# A minibinder for a hotdog domain protein

The target was a hotdog domain-containing protein from Steroidobacteraceae.

Target sequence: MSGSLEGVIRVRMSTADGHYAGGLVDGARIVQLFGDAVTELLIRHDGDEGLSRVMNAEFLAPVRSGDFLEIRAKVVAVGKSSRTIECTAHKIIELVDPNDSAANVLPEPLLVAKLTDVAVVPLDKQRNVK

Starting binder sequence: RRRRFQYLYFNLKFSDKFSKEQVEQTVYSAMKLLFQLALKFLARYDDDDDDDDDVFTVTVRFKYGDDVKTFTLQL

This is the structural model for those sequences.
Amino acid sequence: MSGSLEGVIRVRMSTADGHYAGGLVDGARIVQLFGDAVTELLIRHDGDEGLSRVMNAEFLAPVRSGDFLEIRAKVVAVGKSSRTIECTAHKIIELVDPNDSAANVLPEPLLVAKLTDVAVVPLDKQRNVK
Amino acid sequence: RRRRFQYLYFNLKFSDKFSKEQVEQTVYSAMKLLFQLALKFLARYDDDDDDDDDVFTVTVRFKYGDDVKTFTLQL
């Protein structure tokens, strides 16, 4: 079991995710994806979903329906009951035109958001004690 | 006996590539997510502690350009 765990979610932003003019995706949807990635790492590390305590999010670029995002998370610090996870969201694919099916794989993934989560797993919930 | 202070803190920052409307909607939606997280946290905190004066504080802070706003709620 490594001391540093990483996770990846790759997801397409559906039409249901695009609630604004131009098919814009609410930043809260990206926060949900970060939360899913964090929760997976807490489960893998501790056997428990954990609870977020402090979240610092930065939204850098808009996201639209049809975009593919790659959500990456990594455990960067482990305290007694705290876990610090760093997350990024990159756009890796986008539509050429929102009214057309043509799409581009971006030559360089675009960082669209990032988040740091300081989560807690109470001592009595830690099931993977080493 | 002392009051125990429990908290959730969510800090949001937006680049200038977002409209005010996008920021406001994201903050609104994030506040809803934060309430669900707080309810989950309260459910997991052992209620058979006999400390009736626990305080759970939820804080959302966001920054957009030069505007900084903070919302705090006790549960």

All structures and binding outcomes described here were computed, and none was measured.

## Around target L24 and the F59–P62 stretch

The first mutant was Q22->L, in the binder's helix, where glutamine lay against target L24. Predicted binding was unchanged, and the starting design stayed as the baseline. Leucine kept the same contact, suggesting that the amide of glutamine mattered little here.

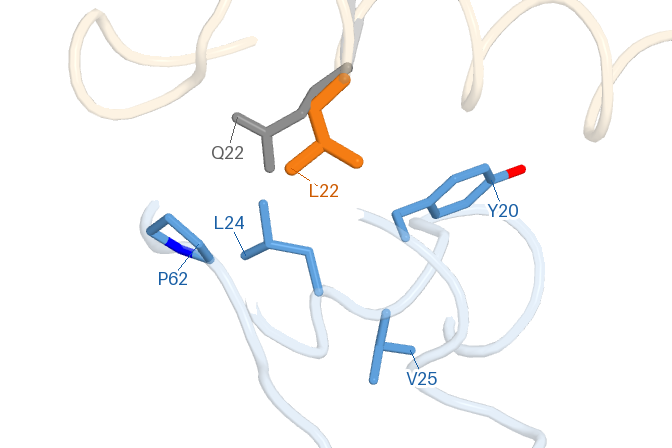
Q22->L near target Y20 and L24, with the old side chain in gray, the new one in orange and target residues in blue. Here and below, any dashes link polar atoms that lie close in one sampled model; the text counts only contacts that most of the models share.

Next came F18->G/L33->V/L37->F. Binder F18 reached from a loop onto target F59, L60, A61 and P62. In the helix, L33 covered target A28, V31 and Q32, while L37 only grazed target M55. The mutant was a far poorer predicted binder and was dropped. Glycine made no lasting contact, valine lost target A28, and binder S15 and Q22 let go of target L60 and L24. F37 did reach target G35 and M55, but the nonpolar surface lost elsewhere probably outweighed that gain.

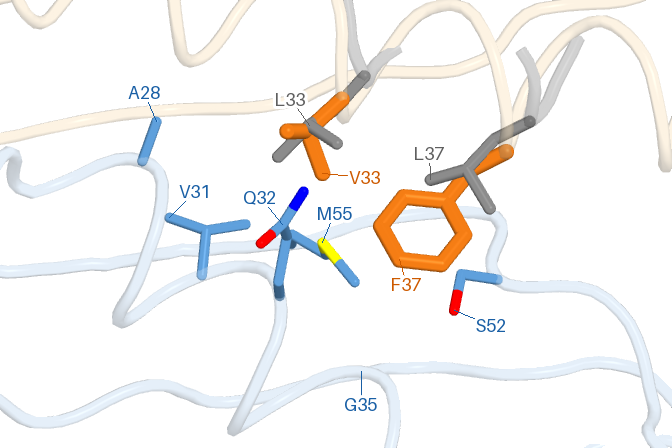
L33->V and L37->F, with target A28, V31, Q32, G35 and M55.

Y9->D/K17->R/F18->M altered the same loop and the binder's first strand. Y9 formed backbone hydrogen bonds with target R53 and M55 and touched V54. K17 skimmed target L60 through P62, beside the patch covered by F18. The combination was predicted to be harmless, and the baseline stood. D9 kept the hydrogen bonds, which do not involve the side chain, and R17 remained peripheral. M18 still covered target F59, A61 and P62, so a flexible nonpolar chain could apparently replace the ring.

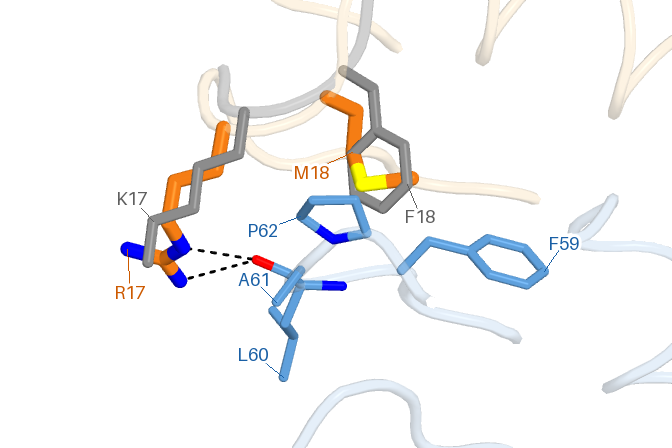
F18->M and K17->R, with target F59, L60, A61 and P62.

## Along the binder's helix

In Q25->K/F41->I, the original glutamine rested on target Y20, and the phenylalanine on target L51 and R53. The calculation showed no real preference, so neither substitution was kept. K25 still lay against target Y20, as a lysine's hydrocarbon stem can. I41 held target L51 but lost R53, a contact that seemed dispensable.

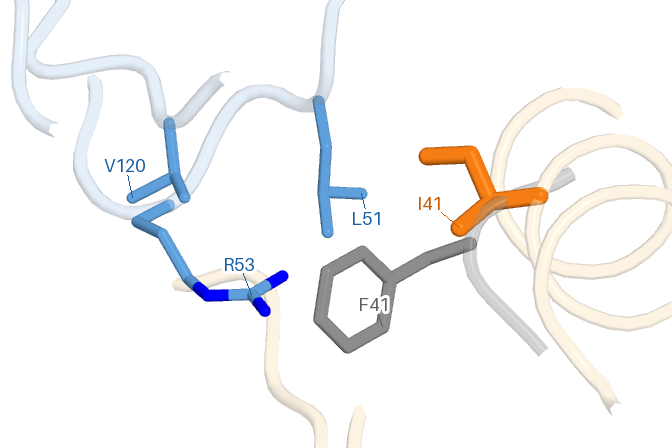
F41->I, with target L51, R53 and V120.

S29->R/L33->E placed charges in the middle of the helix. S29 had hydrogen-bonded to target D26, and L33 had covered target A28, V31 and Q32. Predicted binding was much weaker, and the pair was discarded. R29 formed a salt bridge with target D26 and E33 hydrogen-bonded to target Q32, but the contacts with A28 and V31 disappeared. New polar bonds may have been poor compensation for putting a carboxylate beside nonpolar surface, though neither substitution was tested alone.

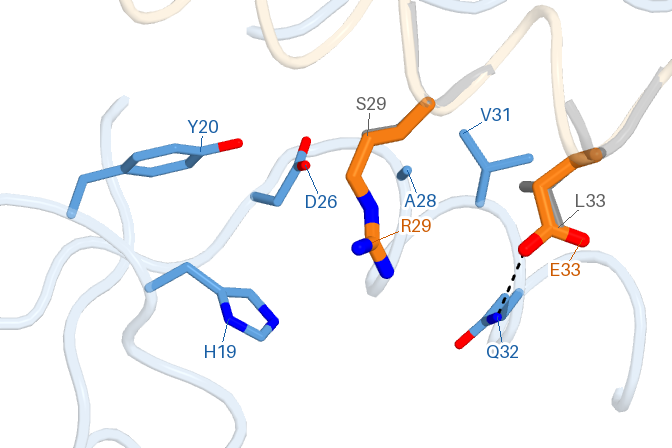
S29->R and L33->E, with target D26, A28, V31 and Q32.

T26->Y/K40->D followed. Binder T26 hydrogen-bonded to target D26 and the G27 backbone while touching G27 and F59, and K40 formed a salt bridge with target E49. This mutant was disfavored by the calculation and set aside. Y26 spread over target L24 through G27 and F59, trading the old hydrogen bonds for one to the V25 backbone. D40 lost the salt bridge and only brushed target L51. Either a bulky ring in a snug site or an acid near target E49 could have been responsible.

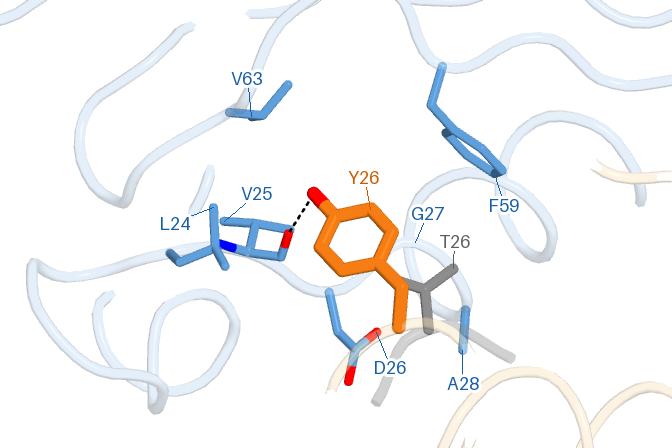
T26->Y, with target L24, V25, D26, G27 and F59.

K40->R/F41->Y replaced the lysine paired with target E49 and the ring lying on target L51 and R53. Predicted binding was improved, and this became the baseline. Y41 stayed on target L51 and gained a hydrogen bond to the S52 backbone, presumably through its hydroxyl. Binder Y45 also engaged target D48 and G50. R40 made only slight contact with target E49, so the old salt bridge was evidently not essential. The added hydrogen bonds were a plausible explanation, but the two substitutions could not be separated.

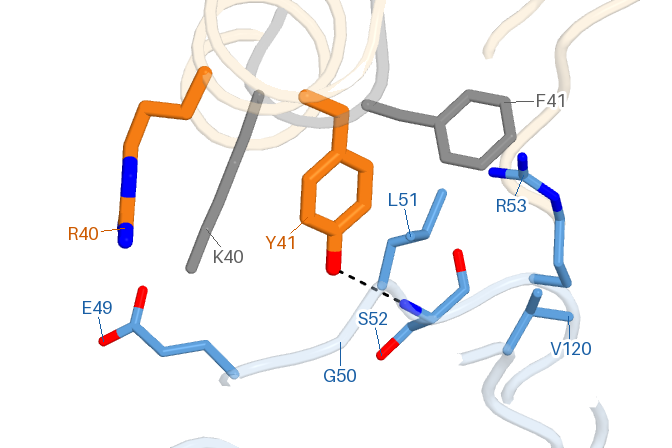
F41->Y and K40->R, with target E49, G50, L51 and S52.

## The paired strands and their neighbors

L12->K/F18->I changed two binder residues that touched target F59, with F18 also covering L60 through P62. Predicted binding was sharply reduced, and the baseline was retained. The mutant could not be placed reliably on the target, leaving no contacts to interpret. Since methionine had been tolerated at 18, the likely difficulty was a charge beside target F59, the branched shape of isoleucine, or both.

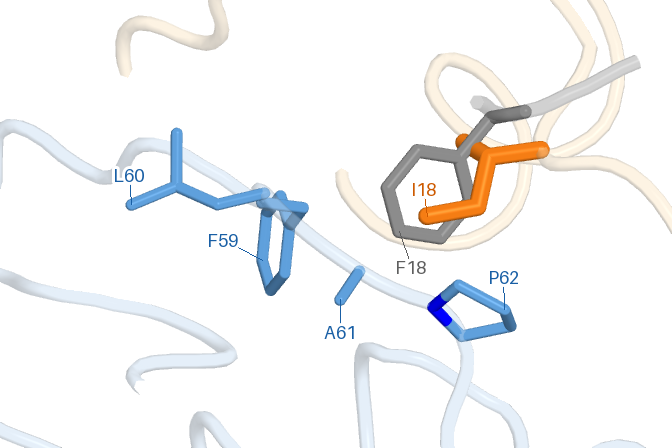
F18->I, with target F59, L60, A61 and P62.

L37->W enlarged a helix residue that had no persistent target contact in the baseline. The substitution was predicted to be helpful and was carried forward. Tryptophan reached target G35 and M55. Glycine has no side chain, so it can leave a hollow on a helix surface, and the broad indole ring probably filled space that leucine could not. F37 had made the same contacts earlier, where its companion substitutions may have masked any benefit.

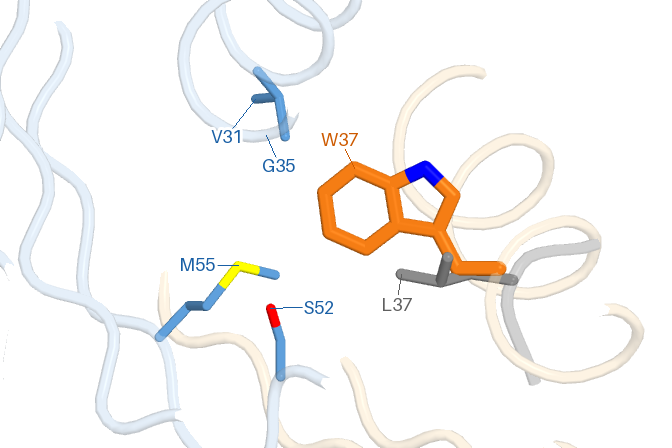
L37->W, with target V31, G35, S52 and M55.

L8->I/F62->I involved both binder strands. L8 lay against target S52 and R53, whereas F62 made no regular contact with the target. The result was a poorer predicted binder, which was not kept. I8 barely reached target S52, R53 and M55, and I62 stayed out of contact. Binder Y7 and F10 lost their packing against target R53 and L115, although Y9 gained V54. Branching close to the backbone may have spoiled the fit at position 8.

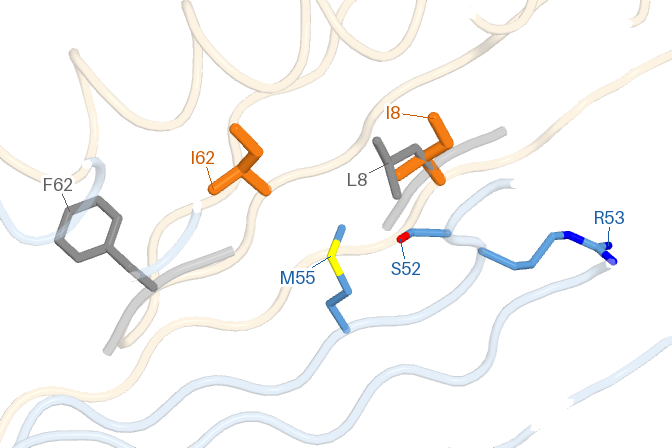
L8->I and F62->I, with target S52, R53 and M55.

T59->I changed a residue of the binder's second strand that had no stable target contact. Predicted binding was weaker, so threonine stayed. Isoleucine made no such contact either, and the only difference was that binder Y9 touched target V54. The contacts did not explain this result.

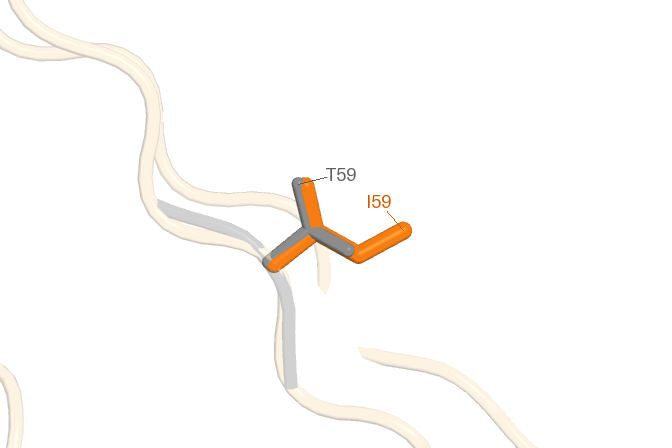
T59->I, with no target residue close enough to be drawn.

In F10->L/T57->I, binder F10 had touched target V31, M55, A57 and L115, while T57 lay outside the interface. Predicted binding held steady, and the baseline remained. L10 kept only target M55, and I57 made no lasting contact. Binder W37 gained target S52 and Y9 gained V54, while T26 lost F59. The ring's many contacts were apparently not required.

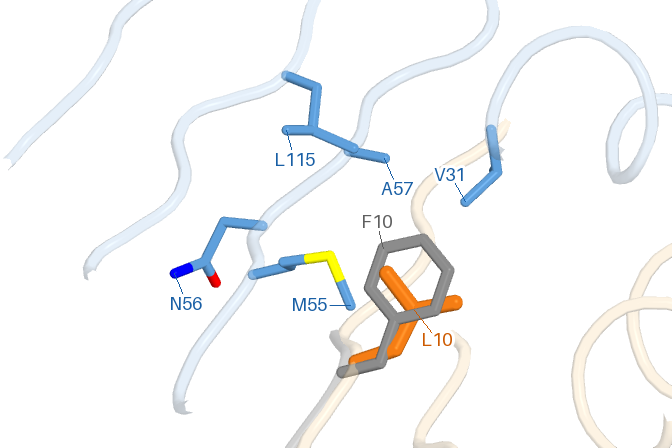
F10->L, with target V31, M55, A57 and L115.

F10->L/L12->I/F35->T replaced that same ring, along with binder L12, now only grazing target A57 and F59, and binder F35, which had no consistent target contact. The mutant was favored by the calculation and became the baseline. L10 again touched only target M55, I12 packed against target F59, and T35 stayed clear of the interface. Binder T26 again lost target F59. Isoleucine suits β-strands and may have fitted the aromatic ring better. The earlier neutral mutant containing L10 pointed toward I12 or T35, but no substitution could be credited alone.

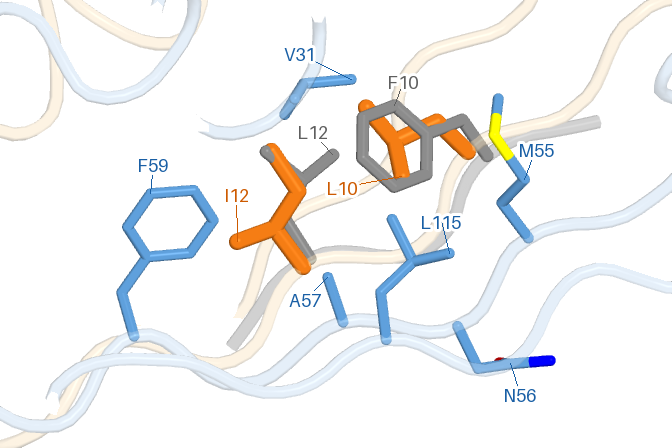
F10->L and L12->I, with target V31, M55, A57 and F59.

## The margins of the interface

L75->I altered the binder's C-terminal residue, which had no steady hold on the target. Predicted binding was unchanged, and leucine was retained. Isoleucine also stayed out of contact, as might be expected for a conservative swap at a chain end.

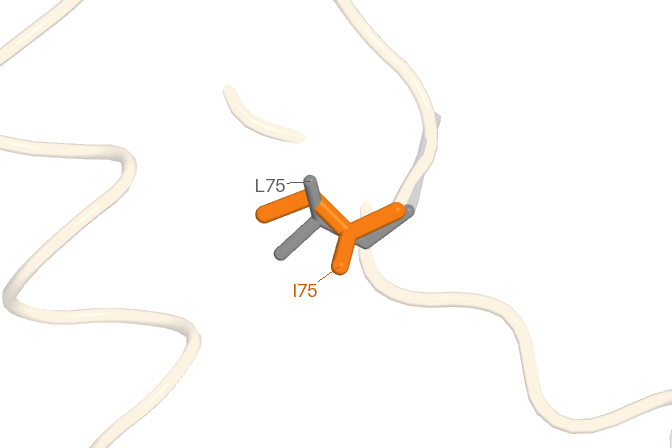
L75->I, with no target residue near enough to show.

L42->Q changed a binder helix position that did not engage the target. It was predicted to be harmless but was not adopted. Glutamine found no partner on the target, which probably explained why the added polarity mattered little.

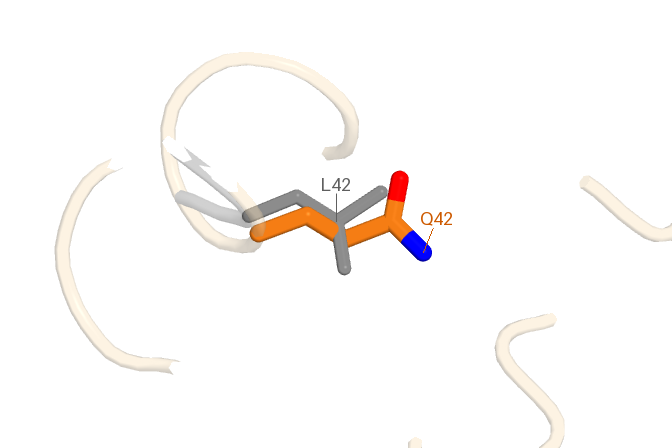
L42->Q, with no target residue in drawing range.

F62->I was then tried alone, at the second-strand position that lacked regular target contact. Predicted binding stayed about the same, as did the baseline. I62 again formed no lasting contact. This suggested that L8->I had caused the earlier decline, although the baseline had changed in between.

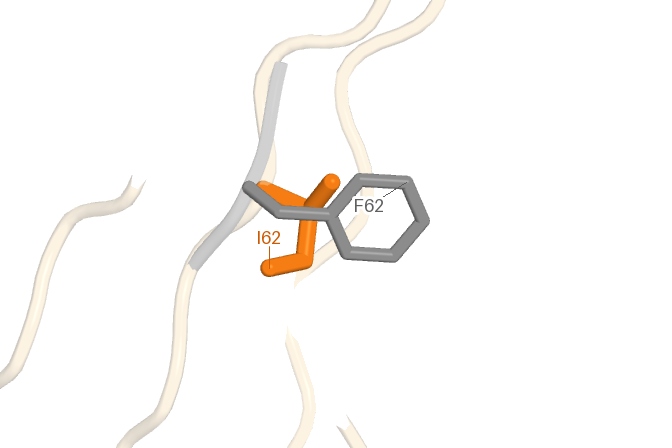
F62->I, with no target residue close enough to appear.

The best design carried F10->L/L12->I/F35->T/L37->W/K40->R/F41->Y. It was a far better predicted binder than the start, with a confidently modelled interface.

Final binder sequence: RRRRFQYLYLNIKFSDKFSKEQVEQTVYSAMKLLTQWALRYLARYDDDDDDDDDVFTVTVRFKYGDDVKTFTLQL

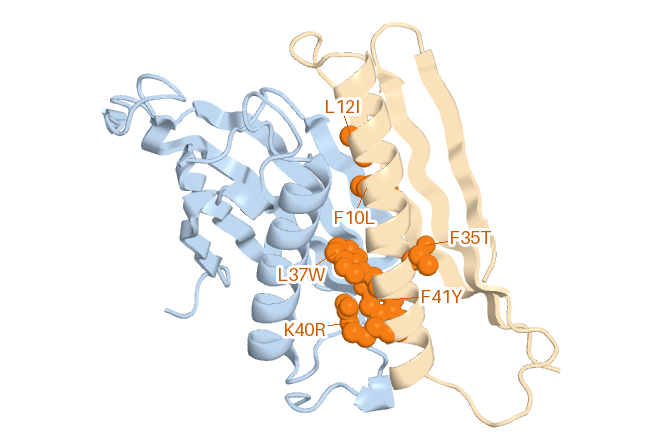
The final complex, with the target in pale blue, the binder in pale orange and side chains that differ from the start as orange spheres.

## What the target wants from a binder

The predictions favored a binder strand that paired, through the backbone of residues 9, 11, 13 and 15, with target R53, M55, A57 and F59. They also favored nonpolar side chains around that pairing: leucine at binder position 8 against target S52 and R53, leucine or phenylalanine at 10 on M55, isoleucine at 12 on F59, and phenylalanine or methionine at 18 over F59, A61 and P62.

On the binder's helix, the preferred design had small hydroxyl residues at 26 and 29 near target G27 and D26, and leucine at 33 on V31 and Q32. Tryptophan at 37, over target G35 and M55, was the only substitution to improve predicted binding alone. Tyrosines at 41 and 45 hydrogen-bonded to the target's D48–S52 stretch, with binder R44 pairing with E49.

The calculation disfavored isoleucine at binder position 59 and probably at 8. It also disfavored combinations that put charge at 12, 29 or 33, shortened 18 or 33, or joined a large ring at 26 with an acid at 40. Extra contacts alone did not ensure stronger predicted binding, and the predictions generally favored keeping the target's nonpolar patches covered.